A nanobody against alpha-tubulin N-acetyltransferase

The starting design is a nanobody (VHH) that sits against strands and loops of a dipteran alpha-tubulin N-acetyltransferase, isoform A, using its three CDR loops and part of its framework. All structures and outcomes here are computational predictions, with nothing measured experimentally.

Target sequence: MEFRFNCHPLFRQRIVRINNSLLPTGFVAQHRREALDATAQISEIINFVGQLSAQAQGLSNPVTTSQKLRNSDHHIYLMFESNQKHGLVVGILKVGRKSLYVFDQNGETVNVTAPCVLDFYVHESRQRGGLGRELFDHMLKEENIHPEEMAIDRPSEKLLGFLQKHYGLYKKIPQMNNFVVYEGFFANKHHASDIDGRRMHITAR

Starting nanobody: QLQLVESGGGLVQAGGSMRLSCAASRNIEDYSMGWHRQAPGKQRELVAKIDGSTKFYADSVKGRFTISRDNTKNTVYLQMNSLKVEDTAVYYCAAARRPKAPPYWGQGTQVTVSS

Predicted complex (target, then binder):
């Protein structure tokens, strides 16, 4: 994805993390105008790549926009390819922590807060080059999580295949909701069963 | 509050068929609807799920069980064919809409498959 502005100043690394500030982590501007311009450019990048992700998934509306990121505590990872022009933005990965009711391996409903994959797209021209693995590995390191710890929001067959191929994730714990969780999801999580009424008593106290 | 009431369970001979119904107290169009079962001494397992037009079946029942829904009657069905003794369990209807809220459960209906 190529833009009318030079993207190189926004990408001091191949992969940058962006939170609700709409600026890359560690971005430094000498002047307020420079920060405002960078924010507007990041917003345009997120909106355009989010639209491409929606089109690739056959969605009517993008799940990823700059305004949605601004109004959340999510993280967006953007992947960049340097060139002699404006550079290329080649991938996007959105993650966020969510409180979920999920079934454990015993069939009990538990409430956990978990890292979730919310959007993942690599441009079609780059999808065979291992860039998806590089982007996902970078996110796992930056978020300090193992791949089996994540819940995946409405994963496509492509994403399920990717997770199996690169991370060996295939044994699911069946859920009633649209999230997919794998064996190992609970290994490093604290949870309480609220359905049995033993540990999560009346919350209105 | 969504209330779910299962019916249609009972005794059936192996190789037979049975249809379970789950009546909901209100519109279920926006819910993921499912059937779970729990045999004595075993964990509760998801048997079948329907979400919009998408269906899921556990491997143990694929090709024998069919889930369907009638949104005009707020009812979900489980058609069980070629029943086996190992299908003996209490069958529960469940409904889920939001991942931040627990699912709703019915009280269950007993299915007993005799040899």
């Amino acid at each position: 994805m190529e833009f009318r502005f030079n993207c190189h100043p926004l990408f001091r690394q191949r992969i940058v993390r962006i939170n609700n500030s709409l600026l890359p982590t560690g971005f430094v501007a000498q002047h307020r105008r420079e920060a405002l311009d960078a924010t507007a450019q990041i917003s345009e990048i997120i909106n355009f790549v989010g639209q491409l992700s929606a089109q690739a998934q056959g969605l009517s509306n993008p799940v990823t926009t700059s305004q949605k990121l601004r109004n959340s505590d999510h993280h967006i990872y953007l992947m960049f390819e340097s060139n002699q022009k404006h550079g290329l933005v080649v991938g996007i990965l959105k993650v966020g922590r969510k409180s979920l009711y999920v079934f454990d391996q015993n069939g009990e409903t538990v409430n956990v807060t978990a890292p979730c994959v919310l959007d993942f797209y690599v441009h079609e021209s780059r999808q065979r080059g291992g860039l998806g693995r590089e982007l996902f590995d970078h996110m796992l390191k930056e978020e300090n999580i193992h791949p089996e710890e994540m819940a995946i929001d409405r994963p496509s067959e492509k994403l399920l295949g990717f997770l199996q191929k690169h991370y060996g994730l295939y044994k699911k714990i069946p859920q009633m909701n649209n999230f997919v969780v794998y064996e190992g999801f609970f290994a490093n999580k604290h949870h309480a069963s609220d359905i049995d009424g033993r540990r999560m008593h009346i919350t209105a106290r | 509050q969504l209330q779910l009431v299962e019916s249609g369970g009972g005794l059936v001979q192996a190789g037979g068929s049975m249809r379970l119904s789950c009546a909901a107290s209100r519109n279920i169009e926006d819910y993921s609807m499912g059937w779970h079962r729990q045999a004595p001494g075993k964990q509760r397992e998801l048997v079948a799920k329907i979400d919009g037009s998408t269906k899921f079946y556990a491997d143990s029942v694929k090709g024998r069980f069919t889930i369907s829904r009638d949104n005009t009657k707020n009812t979900v069905y489980l058609q069980m064919n070629s029943l086996k003794v190992e299908d003996t369990a209490v069958y529960y209807c469940a409904a889920a809409r939001r991942p931040k809220a627990p699912p709703y459960w019915g009280q269950g209906t007993q299915v007993t498959v005799s040899s």

Numbering is sequential along each chain and follows no antibody scheme. Binder residues H36, K49, A94 and A96 surround target M176, while binder S32 and K49 hydrogen-bond to the backbone of its loop. On the target's strands, Y101 meets binder P99 and P102, and F103 meets binder H36, P103 and W105. Each trial edits the binder and is compared with the reference, the best design so far.

Trial 1 makes F56->W in CDR2, where phenylalanine has no lasting contact with the target. The modelled interface improves, and this design becomes the reference. W56 rests against target P174. Aromatic rings often pair well with proline, though this contact alone does not establish the cause of the gain.

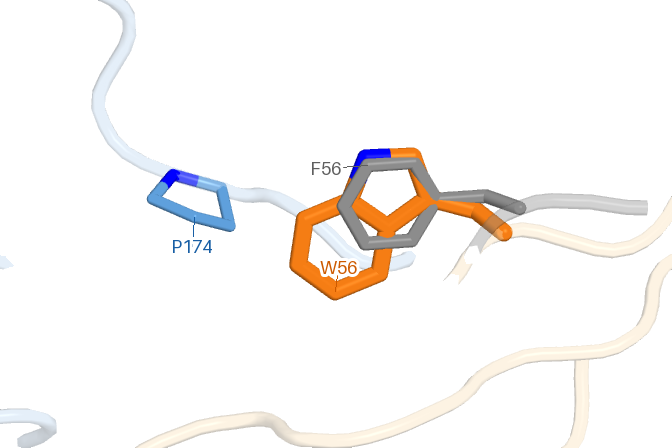
F56->W beside target P174, with the old side chain gray, the new one orange and target residues blue. Only one of the repeated predictions is pictured each time, with dashes for its possible hydrogen bonds; the text counts only contacts that most of the models share.

Trial 2 makes P99->K in CDR3. The proline lies against target L100, N177 and F179 and shares a backbone hydrogen bond with target Y101. The variant underperforms in silico, so proline stays. Lysine keeps the backbone bond but loses target N177 and sits close to target K98, where repulsion between positive charges is a likely cost.

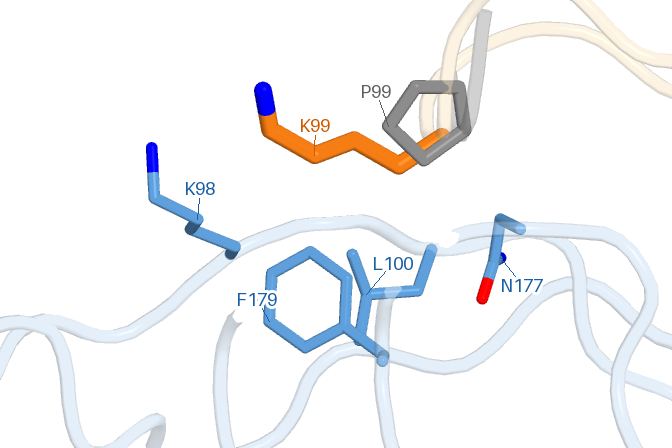
P99->K with target K98, L100, N177 and F179.

Trial 3 makes G34->A in CDR1, where glycine only grazes target M176. The result is far inferior by the score and is dropped. Alanine presses on the methionine, and binder K49 and D51 gain hydrogen bonds to target N177 and N178, respectively. These added contacts do not explain the loss, but even a methyl group may crowd the space M176 occupies.

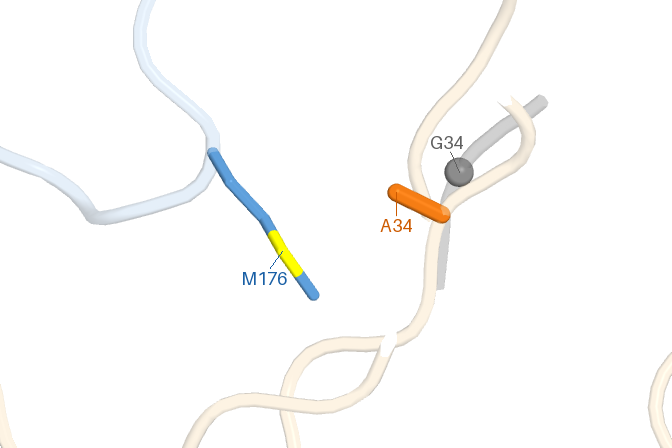
G34->A beside target M176.

Trial 4 makes S32->I, replacing a CDR1 serine that hydrogen-bonds to the backbone of target M176. The edit is predicted to be tolerated without benefit, and the reference stands. Isoleucine lies against target M176 and N177, so new packing may roughly repay the lost bond.

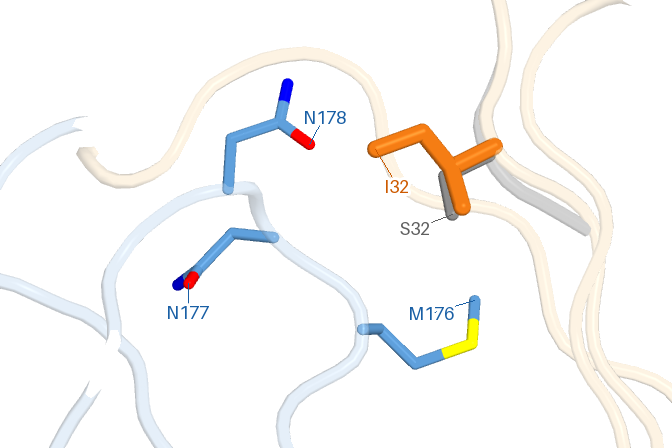
S32->I with target M176, N177 and N178.

Trial 5 makes P103->N in CDR3, where proline rests on target F103 and T109. The modelled interface deteriorates sharply, and the edit is discarded. No reliable binding arrangement emerges, leaving no new contacts to interpret. Proline's rigid ring may help hold CDR3 in a suitable shape.

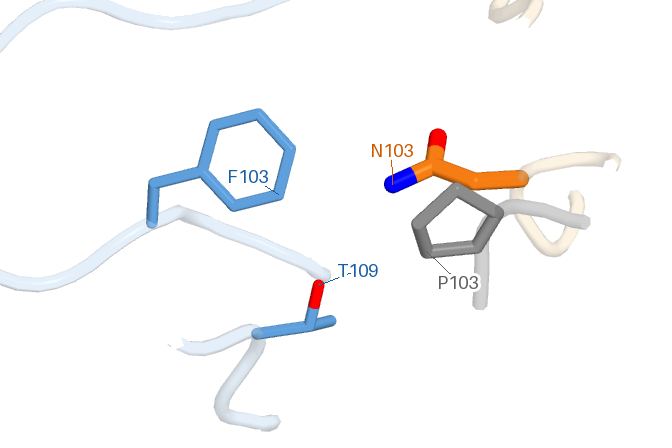
P103->N with target F103 and T109.

Trial 6 makes K100->N at a CDR3 position that only brushes target S99 and Y101. The variant outperforms the reference in silico and replaces it. Asparagine touches the same residues just as lightly, so the contacts do not explain the gain. Removing a positive charge in the neighbourhood of target K98 is one possibility.

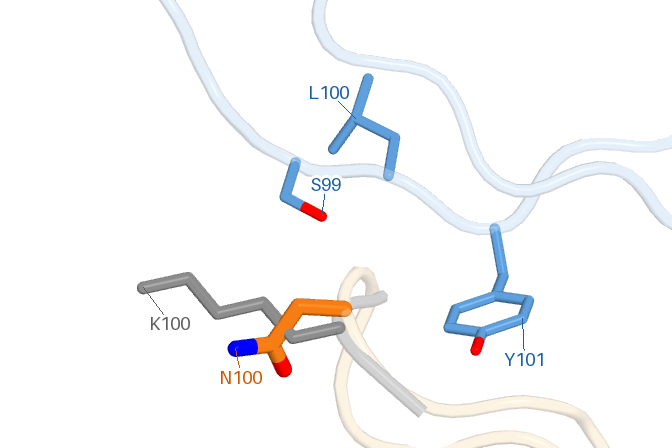
K100->N with target S99, L100 and Y101.

Trial 7 combines S32->I + A96->L. The serine bonds to the backbone of target M176, and the CDR3 alanine packs against that residue. The pair is superior by the score, and both edits enter the reference. I32 meets target N177, while L96 spans target M176 and N177. Binder K49 gains a bond to the M176 backbone and binder A94 packs against M176, though binder P103 eases away from target F103. Fuller coverage of the target loop plausibly helps. The earlier neutral result for S32->I points toward leucine or the combination, but A96->L is not tested alone.

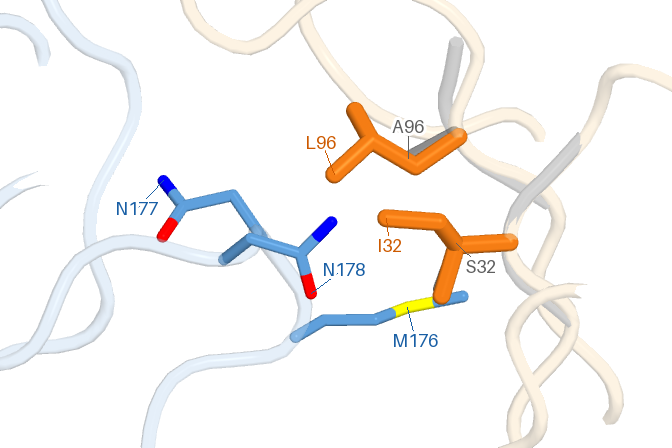
S32->I + A96->L with target M176, N177 and N178, the old binder laid onto the new pose.

Trial 8 makes P103->A, at a proline that now only skims target F103 and T109. The edit is predicted to be damaging and is not kept. Alanine makes no steady target contact. With so little direct contact to lose, the result again suggests that proline supports the loop's shape.

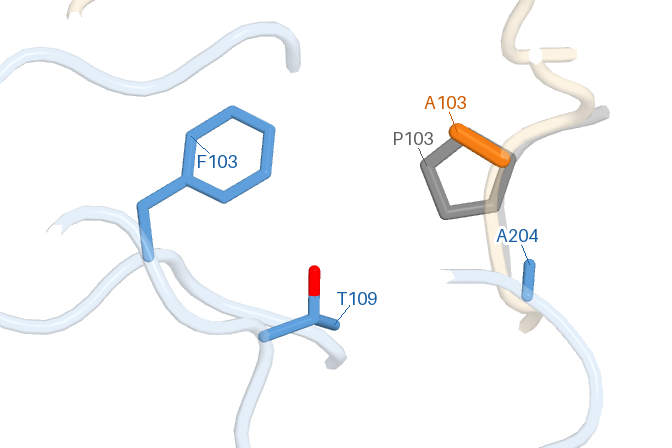
P103->A with target F103, T109 and A204.

Trial 9 combines K49->R + A94->F. The CDR2 lysine hydrogen-bonds to the backbone of target Q175, M176 and N177, and both old residues pack against M176. This design underperforms badly in silico and is set aside. Both new residues still touch M176, and binder P103 gains contacts with target Y101, T109 and M176, but arginine keeps only the bond to Q175. Lost bonds, crowding by phenylalanine or both could be responsible.

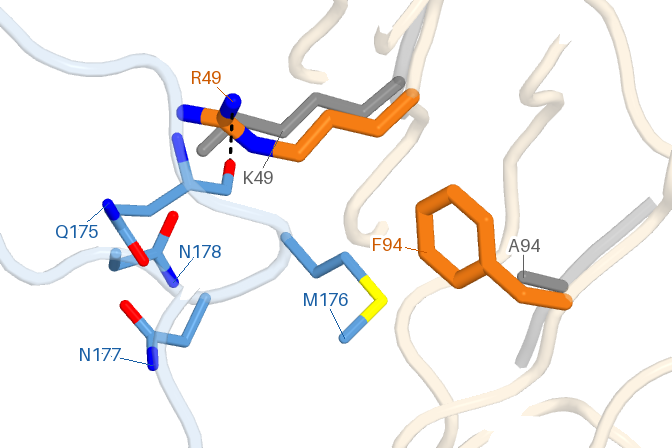
K49->R + A94->F with target Q175, M176, N177 and N178.

Trial 10 makes N100->F, where asparagine lightly touches target S99, L100 and Y101. By the score the variant is inferior, so asparagine remains. Phenylalanine settles against target K98 and L100, and binder I32 and P103 also gain packing. The contacts leave the decline unexplained, although a bulky hydrophobic ring may be a poor match for this partly polar patch.

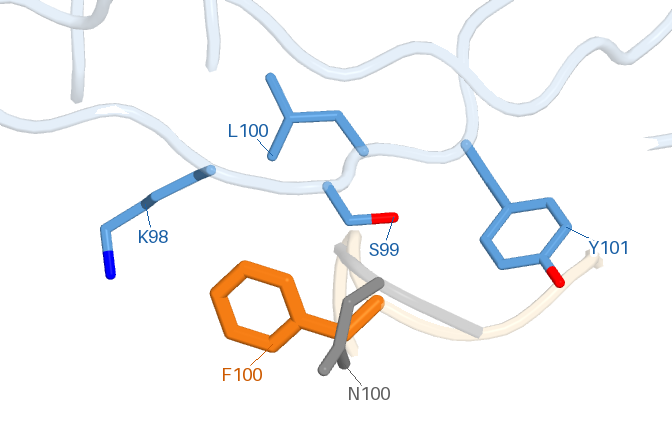
N100->F with target K98, S99, L100 and Y101.

Trial 11 makes P99->T, at the proline that contacts target L100, N177 and F179 and pairs with the backbone of target Y101. The modelled interface is about as good as before, and the reference is unchanged. Threonine keeps all but the L100 contact, while binder P103 regains target F103. The proline ring itself appears dispensable here.

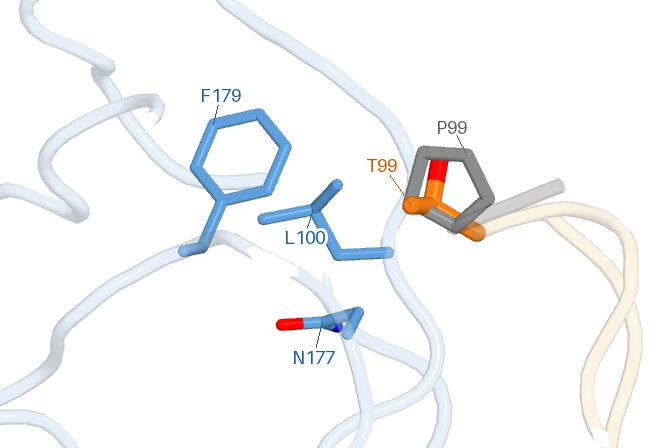
P99->T with target L100, N177 and F179.

Trial 12 makes P99->V, starting from the same proline contacts. The variant comes out level in silico and is not adopted. Valine loses target N177 but keeps target L100, F179 and the bond to Y101, and binder I32 and P103 gain packing. Together with the threonine and lysine results, this suggests that the site accepts compact, uncharged side chains.

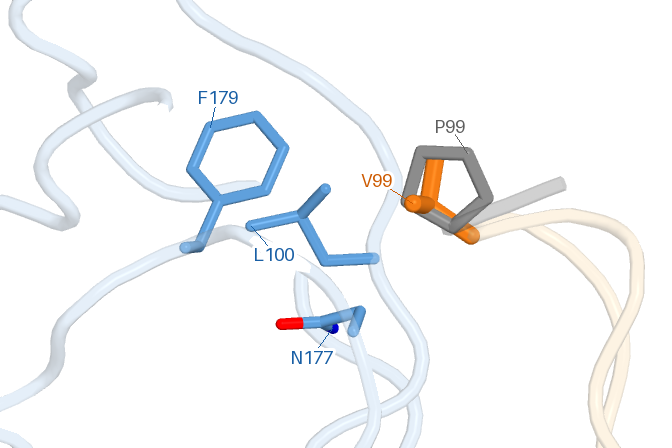
P99->V with target L100, N177 and F179.

Trial 13 makes W56->S, removing the ring that rests on target P174. The change is predicted to be tolerated, with no gain, so tryptophan stays. Serine has no steady target contact, and binder I32 shifts from target N177 to M176. Packing on P174 therefore seems unnecessary in this background, which cautions against a simple contact explanation for trial 1.

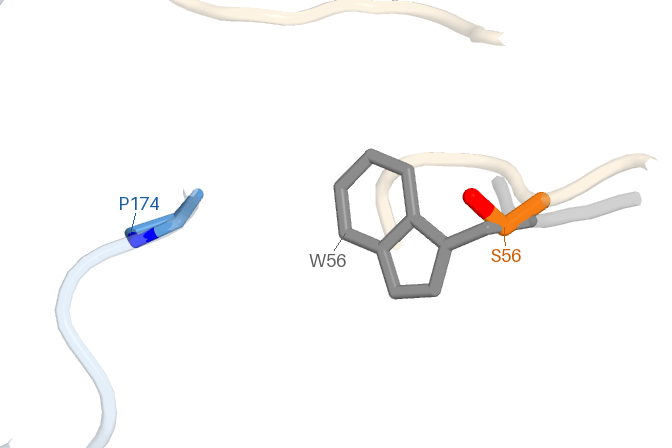
W56->S beside target P174.

Trial 14 combines K49->N + A101->F. The lysine bonds to the target backbone from Q175 to N177, while the CDR3 alanine just brushes target Y101. The pair is far inferior by the score, and neither edit is kept. N49 scarcely reaches target Q175 and M176, F101 remains marginal against target Y101, and binder I32 again moves toward target M176. Losing lysine's hydrogen bonds is a plausible cause, but the two edits' effects cannot be separated.

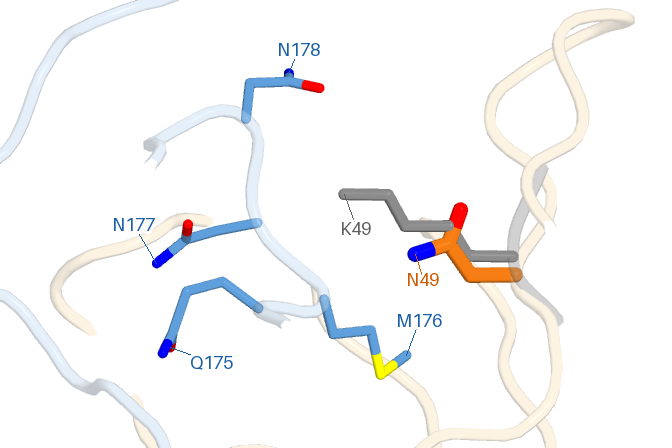
K49->N with target Q175, M176, N177 and N178.

Trial 15 combines G34->L + A95->V, at residues that each graze target M176. The modelled interface deteriorates greatly, and the reference holds. Leucine presses on M176, valine has no steady target contact, and the binder shifts position. Binder K49 loses its bond to the M176 backbone, binder A94 loses its packing there, and binder W105 leaves target F103 for M176. This fits crowding at position 34, although valine may contribute.

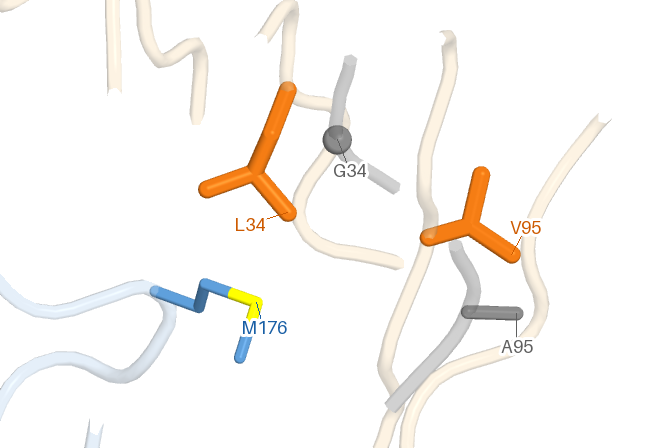
G34->L + A95->V beside target M176.

Trial 16 makes I32->Y, where isoleucine lies against target N177. Neither design is clearly superior by the score, so isoleucine is retained. Tyrosine covers target M176 through N178 and hydrogen-bonds to N178, while binder N100 gains bonds to the backbone of target S99 and Y101. However, binder K49 loses its bond to target M176, and binder L96 and P99 lose some packing. The gains and losses may cancel.

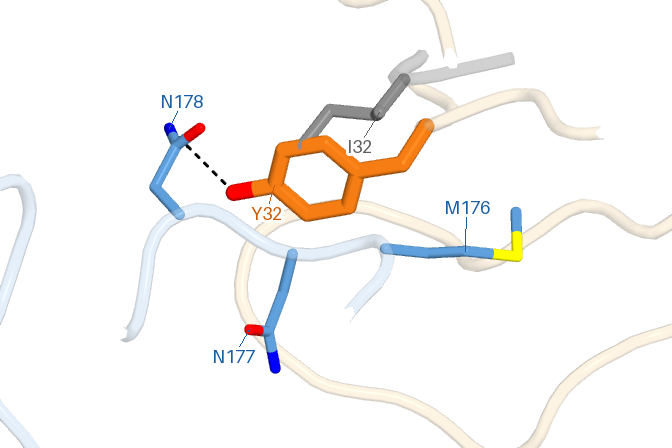
I32->Y with target M176, N177 and N178.

Trial 17 makes G34->W, at the glycine in faint contact with target M176. The edit is predicted to be severely damaging and is rejected. Tryptophan contacts target F103 and M176, and binder L46 gains packing, but binder K49 loses its bond to the M176 backbone. As with alanine and leucine, added bulk probably disturbs how the methionine sits.

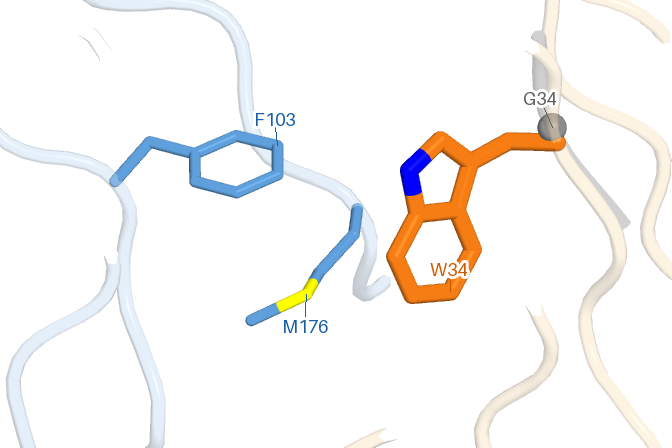
G34->W with target F103 and M176.

Trial 18 makes N100->G, where asparagine skims target S99, L100 and Y101. Performance in silico is essentially unchanged, and the reference stays. Glycine makes the same faint contacts, suggesting that the gain in trial 6 owes more to removing lysine than to adding asparagine.

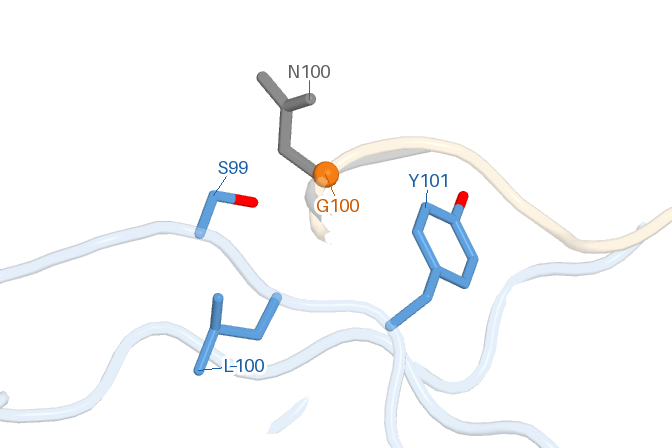
N100->G with target S99, L100 and Y101.

The best design overall comes from trial 7 and carries S32->I + F56->W + A96->L + K100->N. It far outperforms the start in silico, and its interface is predicted with moderate confidence.

Final nanobody: QLQLVESGGGLVQAGGSMRLSCAASRNIEDYIMGWHRQAPGKQRELVAKIDGSTKWYADSVKGRFTISRDNTKNTVYLQMNSLKVEDTAVYYCAALRRPNAPPYWGQGTQVTVSS

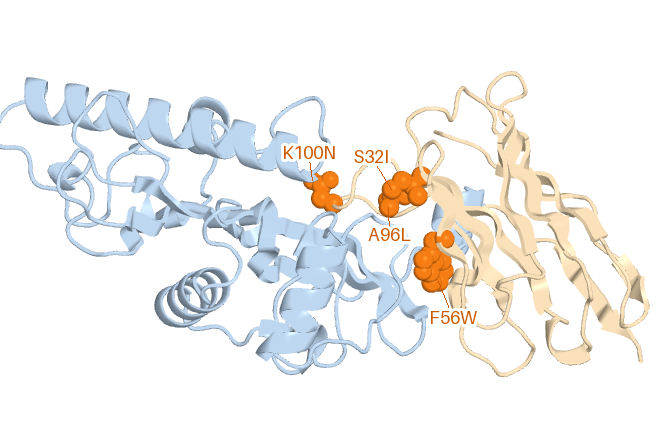
The whole final complex, with the target pale blue, the binder pale orange and side chains that differ from the start as orange spheres.

The predictions favor a binder that encloses target M176 without crowding it. On the binder, that means glycine at 34, lysine at 49 to bond with the target loop's backbone, and hydrophobic packing from A94 and L96, with isoleucine or tyrosine at 32. In the final model, binder D51 adds a salt bridge to target R154 and a hydrogen bond to target N178, while binder H36 and W105 cover target F103 and binder P102 rests on target Y101.

In CDR3, the predictions favor a compact, uncharged residue at 99 whose backbone pairs with target Y101, a small neutral residue at 100, and proline at 103. Binder position 56 accepts tryptophan or serine. They disfavor added bulk at 34, lysine at 99 or 100, phenylalanine at 100 and replacement of P103, and also replacement of K49, although that evidence comes only from paired edits.